Designing a minibinder against TsaE

The target is TsaE from Trueperaceae, a protein involved in making the tRNA modification threonylcarbamoyladenosine. The site we are looking at combines an exposed strand edge with a neighbouring loop and helix.

Target sequence: MICSIKLESLEATNLLASTILRKCSFGSLLLLTGPMGIGKTTLVQYIAAQLHSKARVTSPTYTLIHEYPTSSGVLTHIDAFQLPGSESLIRFGLDDYLERSRLVVVEWGEDLRKPYPEAMHIDLVSHDGIRVAQIFIPRTHQRKVAE

Starting 72-residue binder: MKKRPPTYKIKLYKLEYNGEVYYFLLLHEYTDEGRKVFLFMFKELKDAEKALKAVKKFNKKNGYPFTVEYVY

This is the structural model for those sequences.
Amino acid sequence: MICSIKLESLEATNLLASTILRKCSFGSLLLLTGPMGIGKTTLVQYIAAQLHSKARVTSPTYTLIHEYPTSSGVLTHIDAFQLPGSESLIRFGLDDYLERSRLVVVEWGEDLRKPYPEAMHIDLVSHDGIRVAQIFIPRTHQRKVAE
Amino acid sequence: MKKRPPTYKIKLYKLEYNGEVYYFLLLHEYTDEGRKVFLFMFKELKDAEKALKAVKKFNKKNGYPFTVEYVY
Repeated sequence: MICSIKLESLEATNLLASTILRKCSFGSLLLLTGPMGIGKTTLVQYIAAQLHSKARVTSPTYTLIHEYPTSSGVLTHIDAFQLPGSESLIRFGLDDYLERSRLVVVEWGEDLRKPYPEAMHIDLVSHDGIRVAQIFIPRTHQRKVAE
Repeated sequence: MKKRPPTYKIKLYKLEYNGEVYYFLLLHEYTDEGRKVFLFMFKELKDAEKALKAVKKFNKKNGYPFTVEYVY
């Protein structure tokens, strides 16, 4: 864990989305974890808005993967909740999505940390009713941030 | 632009995870509005095959182009 940000306002959530997009270049993988209802899909909505997507981002019951066209490339949103483990996405062609997407966001993607050590990981938690984003930046990005 | 019917790539997977076998039917849907993948999970192959037949029948009736791939 590198840093924590309190998500006490819409402005704080929007700043987090901006930070994600600055640190995640084309083809990056973002892993979102945290309990159901904590706001993972809401964060994806802010990311989509900053990429100027007109598409409505929802938390679909049957949709595993949704590709949203944006002005900066495709935003690929994956919800791995129904999978027995998010590493199943490797069998389903995750690398192909990474090759063609501006950003791939995987909700419930904790099993992807080992095979994708370069992935940015954000864990959303609640402390005394306040949402907090715990941001885990890969070792390579950690050097860039320190500089 | 011409209206395009949706097209589908339908994939049936068999996947073992932690000693349990799962059958996944993945419907890759391609439309003018974007691309989606719908997931249906089954514990038994017969149920996955019934679902596959229903999807094929629906797509044939509506004239939606599709392909089927067995990835097991």

At the outset, the binder's third strand pairs with the target backbone between Tyr62 and Glu67. Its first two strands lay side chains over the target's Leu83, Pro84 and Gly85 in the loop, and Ser88, Arg91 and Phe92 in the helix. All structures and outcomes here are computed, and none has been measured.

Each candidate is built from, and compared with, the best design so far, which we call the working design. Edited positions always belong to the binder.

1. Phe24Ser/Arg35Gly leaves predicted affinity about level, so the starting binder remains the working design. Phe24 lies against the target's Leu83, Pro84 and Phe92, whereas serine only grazes Phe92. Glycine keeps the backbone hydrogen bond to target Glu67 and removes a positive charge near target Arg100. Relief from that repulsion may offset the lost packing.

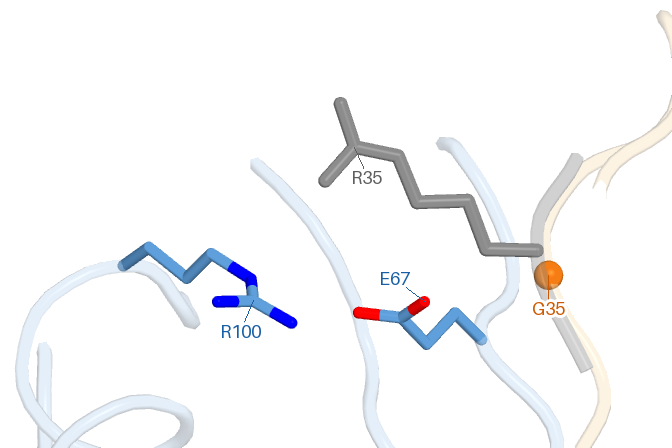
Arg35Gly beside target Glu67 and Arg100, with the old side chain gray, the new one orange and target residues blue. Here and below, any dashes link polar atoms that lie close in one sampled model; the text counts only contacts that most of the models share.

2. With Tyr17His/Gly34Ser, predicted affinity rises, and both edits enter the working design. Tyr17 rests on the target's Pro84 and Gly85. Histidine still lies against Pro84, and its ring nitrogens suit polar partners: it hydrogen bonds to the Pro84 backbone and to Glu87. Ser34 merely brushes target His66 and Glu67, so histidine is the likelier contributor.

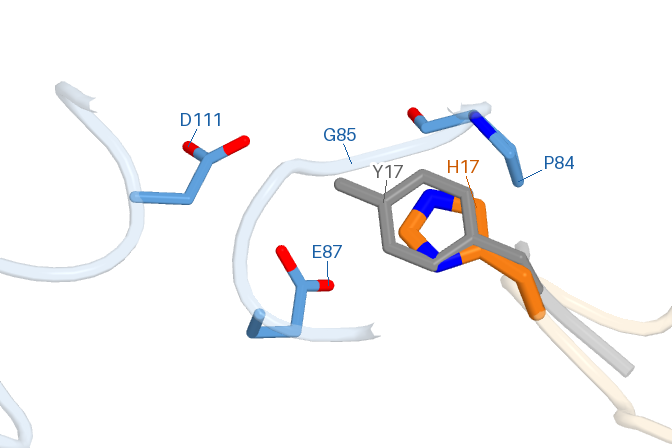
Tyr17His with target Pro84, Gly85, Glu87 and Asp111.

3. Tyr13Trp/Phe40Ser underperforms in silico and is set aside. The larger tryptophan reaches target Arg91 as well as Phe92, but serine gives up the contact between Phe40 and target Tyr62. The binder's His17 also loses its bond to the Pro84 backbone. Either loss could outweigh the added surface.

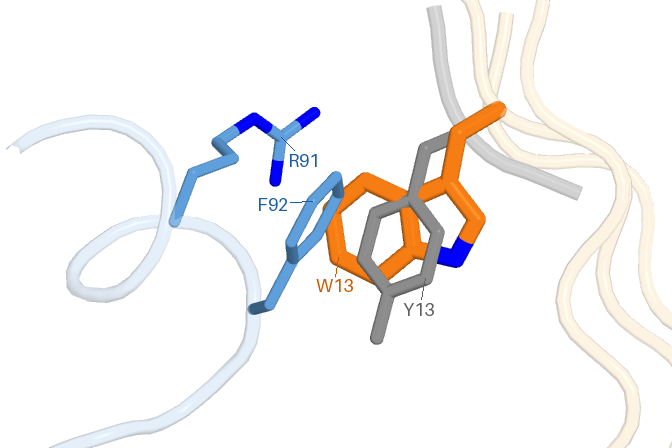
Tyr13Trp with target Arg91 and Phe92.

4. Tyr13Phe/Leu26Ser is a far poorer predicted binder, and we drop it. In the working design, Tyr13 touches target Phe92, while Leu26 meets both Leu64 and Phe92. The candidate cannot be placed reliably, so we have no new contacts to read. Swapping a hydrophobic leucine for small, polar serine seems more disruptive than removing tyrosine's hydroxyl.

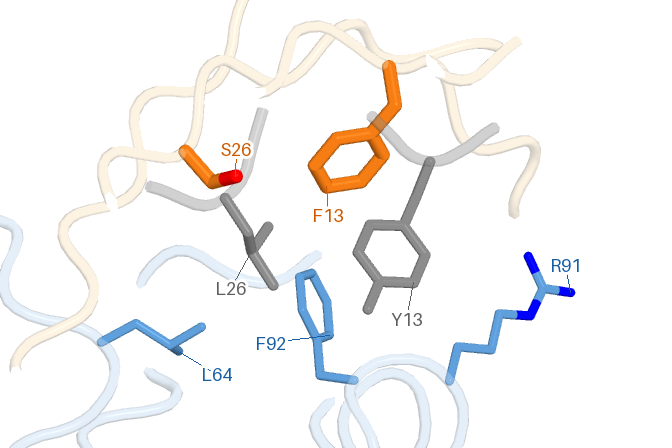
Tyr13Phe/Leu26Ser with target Leu64, Arg91 and Phe92.

5. Ser34Thr/Lys43Arg makes no real difference to predicted affinity and is not kept. Threonine, like serine, skims target His66 and Glu67, and neither residue at position 43 holds a steady contact. A hydrogen bond appears between the binder's Val71 backbone and target Arg91, without evident benefit.

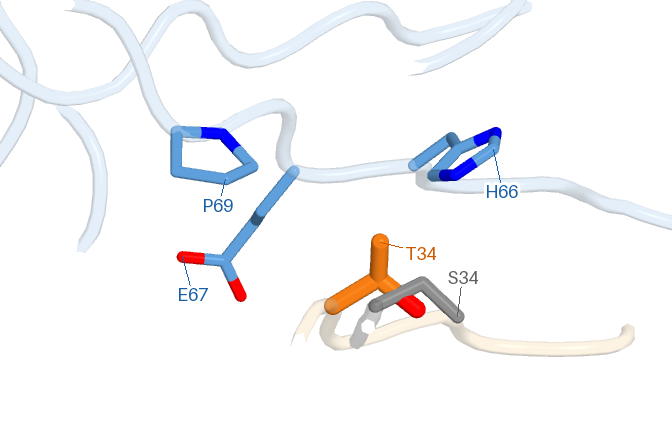
Ser34Thr with target His66, Glu67 and Pro69.

6. For Tyr13Ile/His17Ser, the modelled interaction gets weaker, and the working design stands. Isoleucine preserves contact with target Phe92. Serine, however, loses histidine's packing and hydrogen bonding at target Pro84 and only just reaches Glu87. It is probably too short to bridge them, although the isoleucine may share the cost.

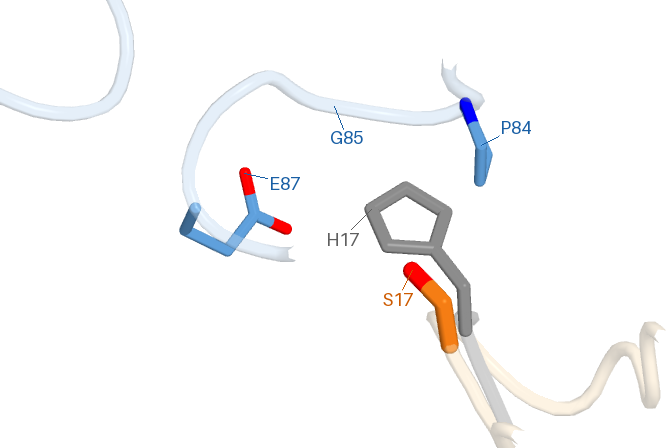
His17Ser with target Pro84, Gly85 and Glu87.

7. Lys14Arg/Ser34Ala performs much like the working design in silico, so neither edit stays. Position 14 goes from a glancing contact with target Arg91 to a hydrogen bond through its own backbone. Alanine brushes target His66 and Glu67 just as serine does, suggesting that the hydroxyl matters little.

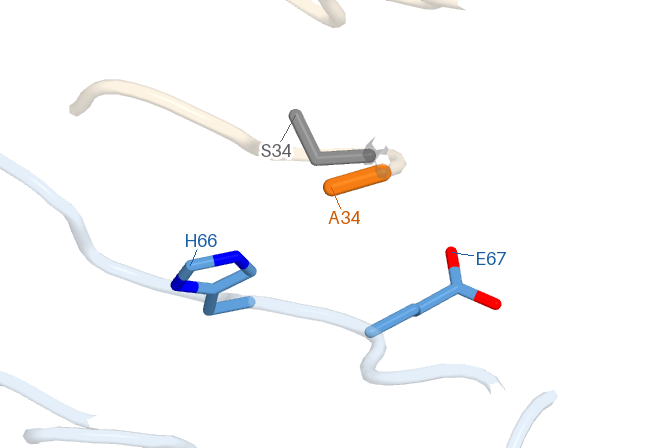
Ser34Ala with target His66 and Glu67.

8. After Leu15Ile/Lys60Glu, predicted affinity is essentially unchanged, and we keep the working design. Isoleucine offers similar hydrophobic bulk and takes over leucine's contacts with target Arg91 and Phe92. The charge reversal falls on the binder's helix, with no steady target contact before or after.

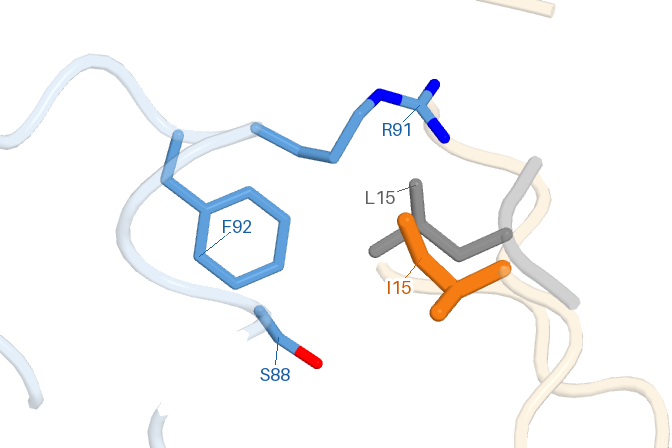
Leu15Ile with target Ser88, Arg91 and Phe92.

9. Predicted affinity falls sharply with Tyr22Phe/Leu26Val, which is discarded. Tyr22 normally lies against target Pro84, and Leu26 against Leu64 and Phe92, but no trustworthy arrangement emerges for this candidate. Valine is hydrophobic too, so if position 26 is responsible, length and shape must matter.

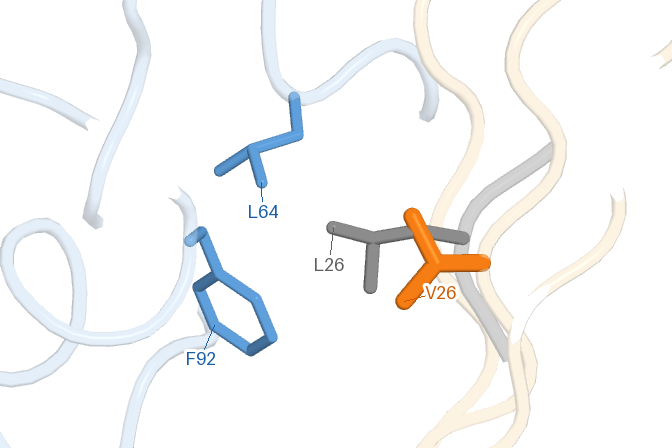
Leu26Val with target Leu64 and Phe92.

10. Glu33Lys/Arg35Gln is a poorer predicted binder and goes no further. Lysine loses a faint contact with target Pro69, while glutamine retains both the backbone bond and the packing at target Glu67. These small contact changes do not explain the decline.

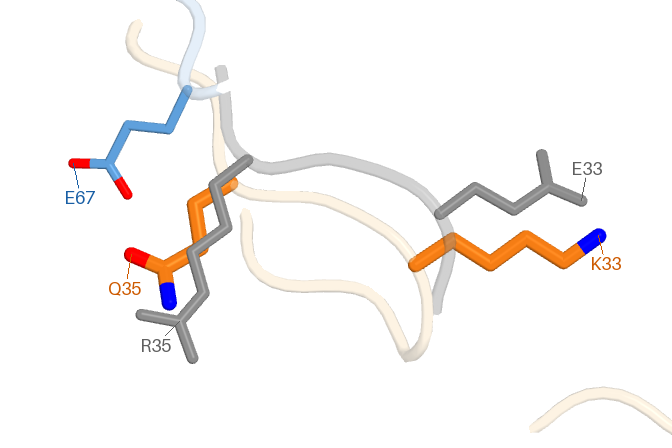
Glu33Lys/Arg35Gln with target Glu67.

11. Tyr13Arg/Leu26Tyr underperforms badly in silico and is rejected. Both original side chains touch target Phe92, and Leu26 also meets Leu64; where their replacements sit is uncertain. Arginine could repel nearby target Arg91, or tyrosine could crowd the space that leucine fills.

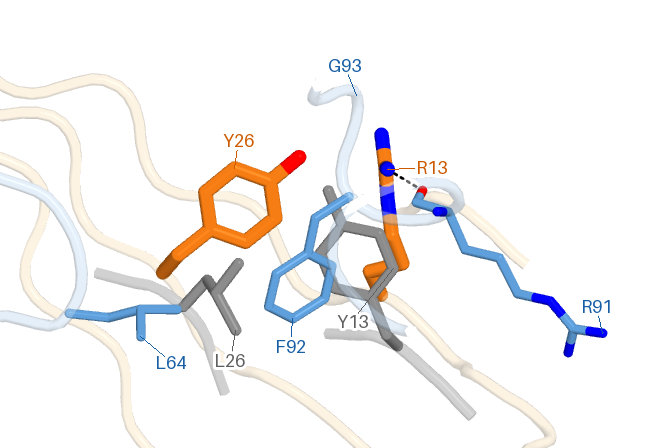
Tyr13Arg/Leu26Tyr with target Leu64, Arg91, Phe92 and Gly93.

12. With Phe24Met/Val37Ala, predicted affinity is lower, so the working design holds. Methionine still meets target Pro84 and Phe92, and alanine keeps the backbone bonds to Leu64 and Ile65 along with the Ile65 packing. Elsewhere, binder Leu15 trades target Arg91 for Pro84, and binder Lys36 reaches target Thr63. No clear cause stands out.

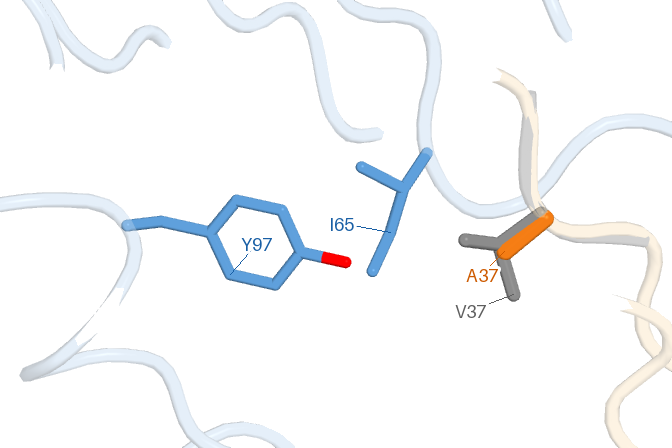
Val37Ala with target Ile65 and Tyr97.

13. Leu15Ile/Lys57Ala neither raises nor lowers predicted affinity appreciably, and is not adopted. Isoleucine again reproduces the contacts with target Arg91 and Phe92, and position 57 has no stable partner on the target either way. Leucine and isoleucine look interchangeable at position 15.

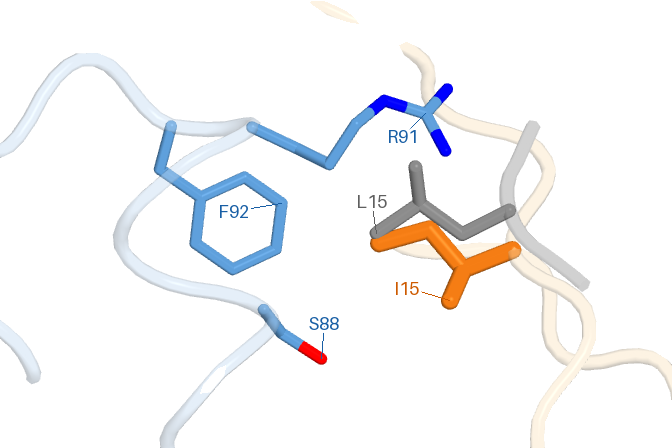
Leu15Ile with target Ser88, Arg91 and Phe92.

14. The modelled interaction gets much weaker with Leu15Arg/Leu26Phe, and we leave it behind. These leucines flank target Phe92, with Leu15 also touching Arg91 and Leu26 touching Leu64. Without a dependable model of the new complex, we can only suspect charge repulsion at position 15, an ill-fitting ring at 26, or both.

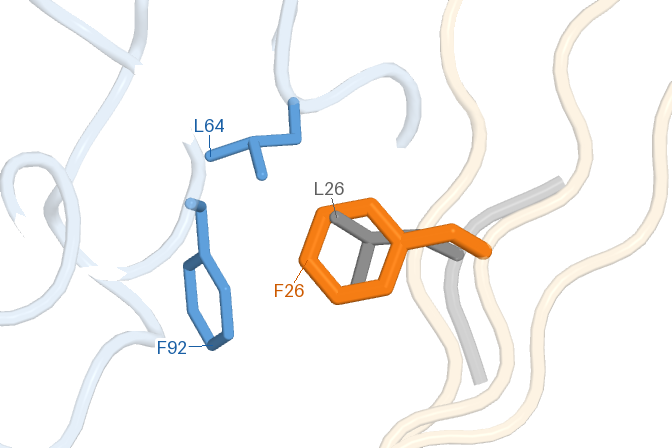
Leu26Phe with target Leu64 and Phe92.

15. For Leu26Gln/Phe40Tyr, predicted affinity is far lower, and the working design is retained. Its Leu26 contacts target Leu64 and Phe92, and its Phe40 contacts Tyr62; the candidate's placement is too uncertain to compare. A polar amide is plausibly a poor match for leucine's hydrophobic neighbours, though Tyr40 is not tested alone.

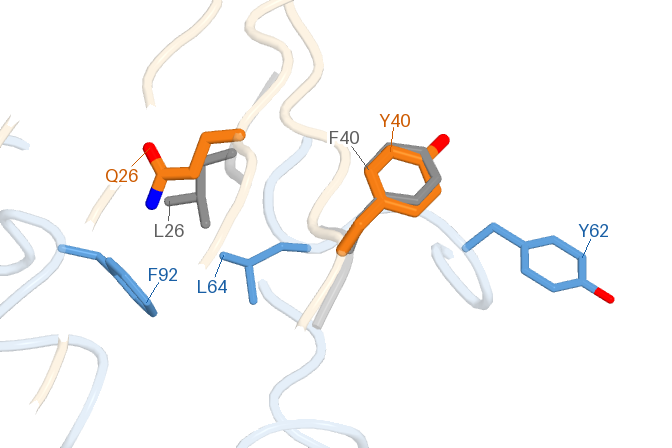
Leu26Gln/Phe40Tyr with target Tyr62, Leu64 and Phe92.

16. Leu15Ile/Val37Ala underperforms in silico and is not carried forward. Both positions keep their contacts, and binder Leu39 even gains one with target Phe92. Because Leu15Ile appears harmless in candidates 8 and 13, suspicion falls on alanine. Branched valine favors strand geometry and may cover target Ile65 more fully.

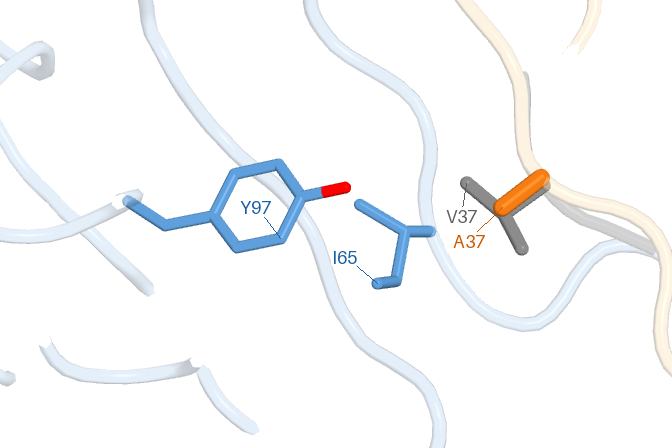
Val37Ala with target Ile65 and Tyr97.

17. Lys36Thr/Ala51Lys outperforms the working design in silico and replaces it. Where Lys36 simply leans on target His66, threonine forms a hydrogen bond, and its branched side chain also suits a strand. Position 51 has no steady target contact in either form, and binder Phe38 loses contact with target Thr63. Threonine is the likelier source of the gain, but it is not isolated.

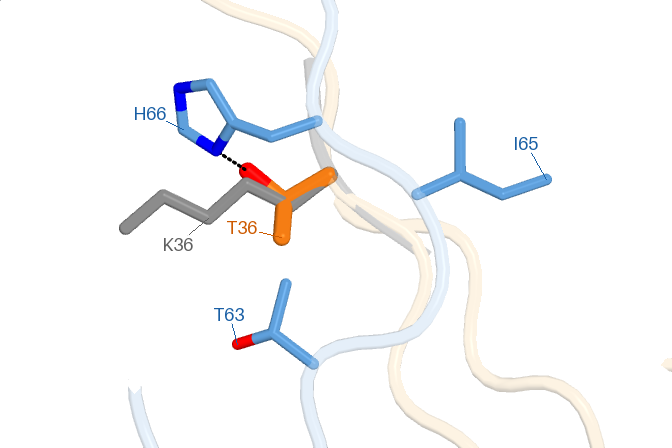
Lys36Thr with target Thr63, Ile65 and His66.

18. Met41Lys/Val71Phe is a better predicted binder and becomes the working design. Methionine only grazes target Gln82 and Pro84, whereas lysine, with its terminal amine, hydrogen bonds to the Gln82 backbone. Position 71, previously without a steady contact, now bonds to target Arg91 through its backbone, while binder Phe24 loses contact with target Leu83. A similar Arg91 bond brings no gain in candidate 5, which hints at lysine without settling the credit.

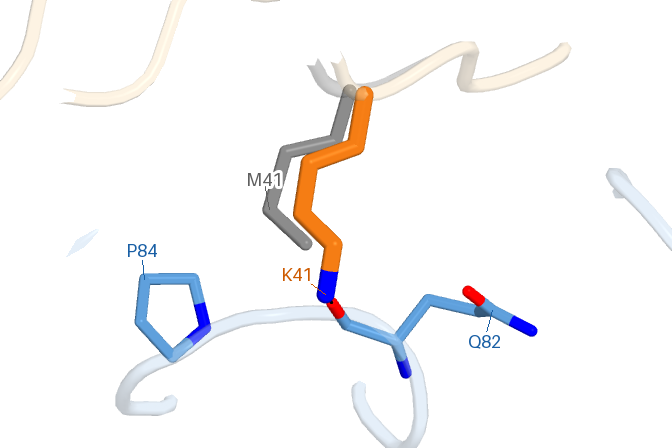
Met41Lys with target Gln82 and Pro84.

19. With Phe24Leu/Leu26Ala, predicted affinity falls steeply, and we keep the working design. Leu24 only skims the target's Leu83, Pro84 and Phe92, alanine loses its hold on Leu64 and Phe92, and binder Phe38 comes away from target Tyr62. Since candidate 1 tolerates even serine at position 24, losing Leu26 is probably the larger problem.

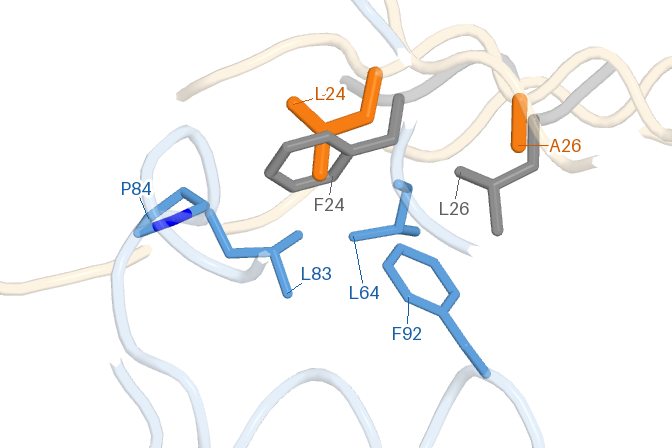
Phe24Leu/Leu26Ala with target Leu64, Leu83, Pro84 and Phe92.

The best design overall is candidate 18, carrying Tyr17His/Gly34Ser/Lys36Thr/Met41Lys/Ala51Lys/Val71Phe. Its predicted affinity is far higher than the starting binder's, and its interface is modelled with confidence.

Final sequence: MKKRPPTYKIKLYKLEHNGEVYYFLLLHEYTDESRTVFLFKFKELKDAEKKLKAVKKFNKKNGYPFTVEYFY

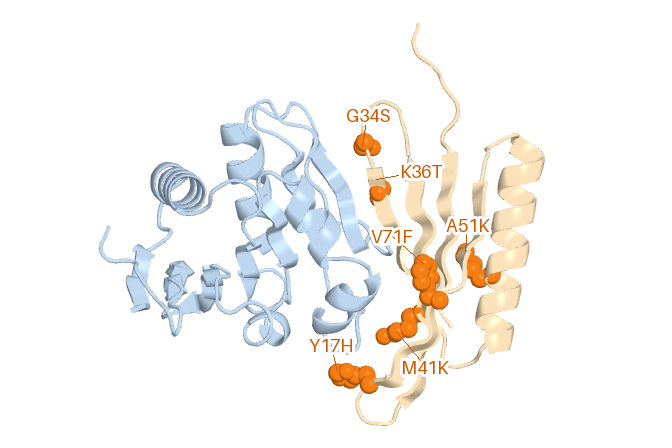
The whole final complex, with the target pale blue, the binder pale orange and side chains that differ from the start as orange spheres.

So what does this target want? The predictions favor a binder strand whose positions 35, 37 and 39 pair with the target backbone from Tyr62 to Glu67, with valine preferred to alanine at 37 and aromatic residues at 38 and 40 against Tyr62.

Beside that strand, they favor hydrophobic cover for target Phe92: tyrosine at binder position 13, leucine or isoleucine at 15 and, above all, leucine at 26. Every candidate that replaces Leu26 has much lower predicted affinity, whether the substitute is smaller, larger or polar, although each also carries another edit. Binder Tyr22 and Phe24 extend this cover to target Pro84.

Around the rim, the predictions favor hydrogen bonding side chains: histidine at binder position 17 for the target's Pro84 backbone and Glu87, threonine at 36 for His66, and lysine at 41 for the Gln82 backbone. Position 34 looks permissive among the small residues tried. The changes to avoid, on this computed evidence, are replacing Leu26, trimming Val37 and, less certainly, shrinking His17 or Phe40 or putting arginine beside the target's Arg91 at positions 13 and 15.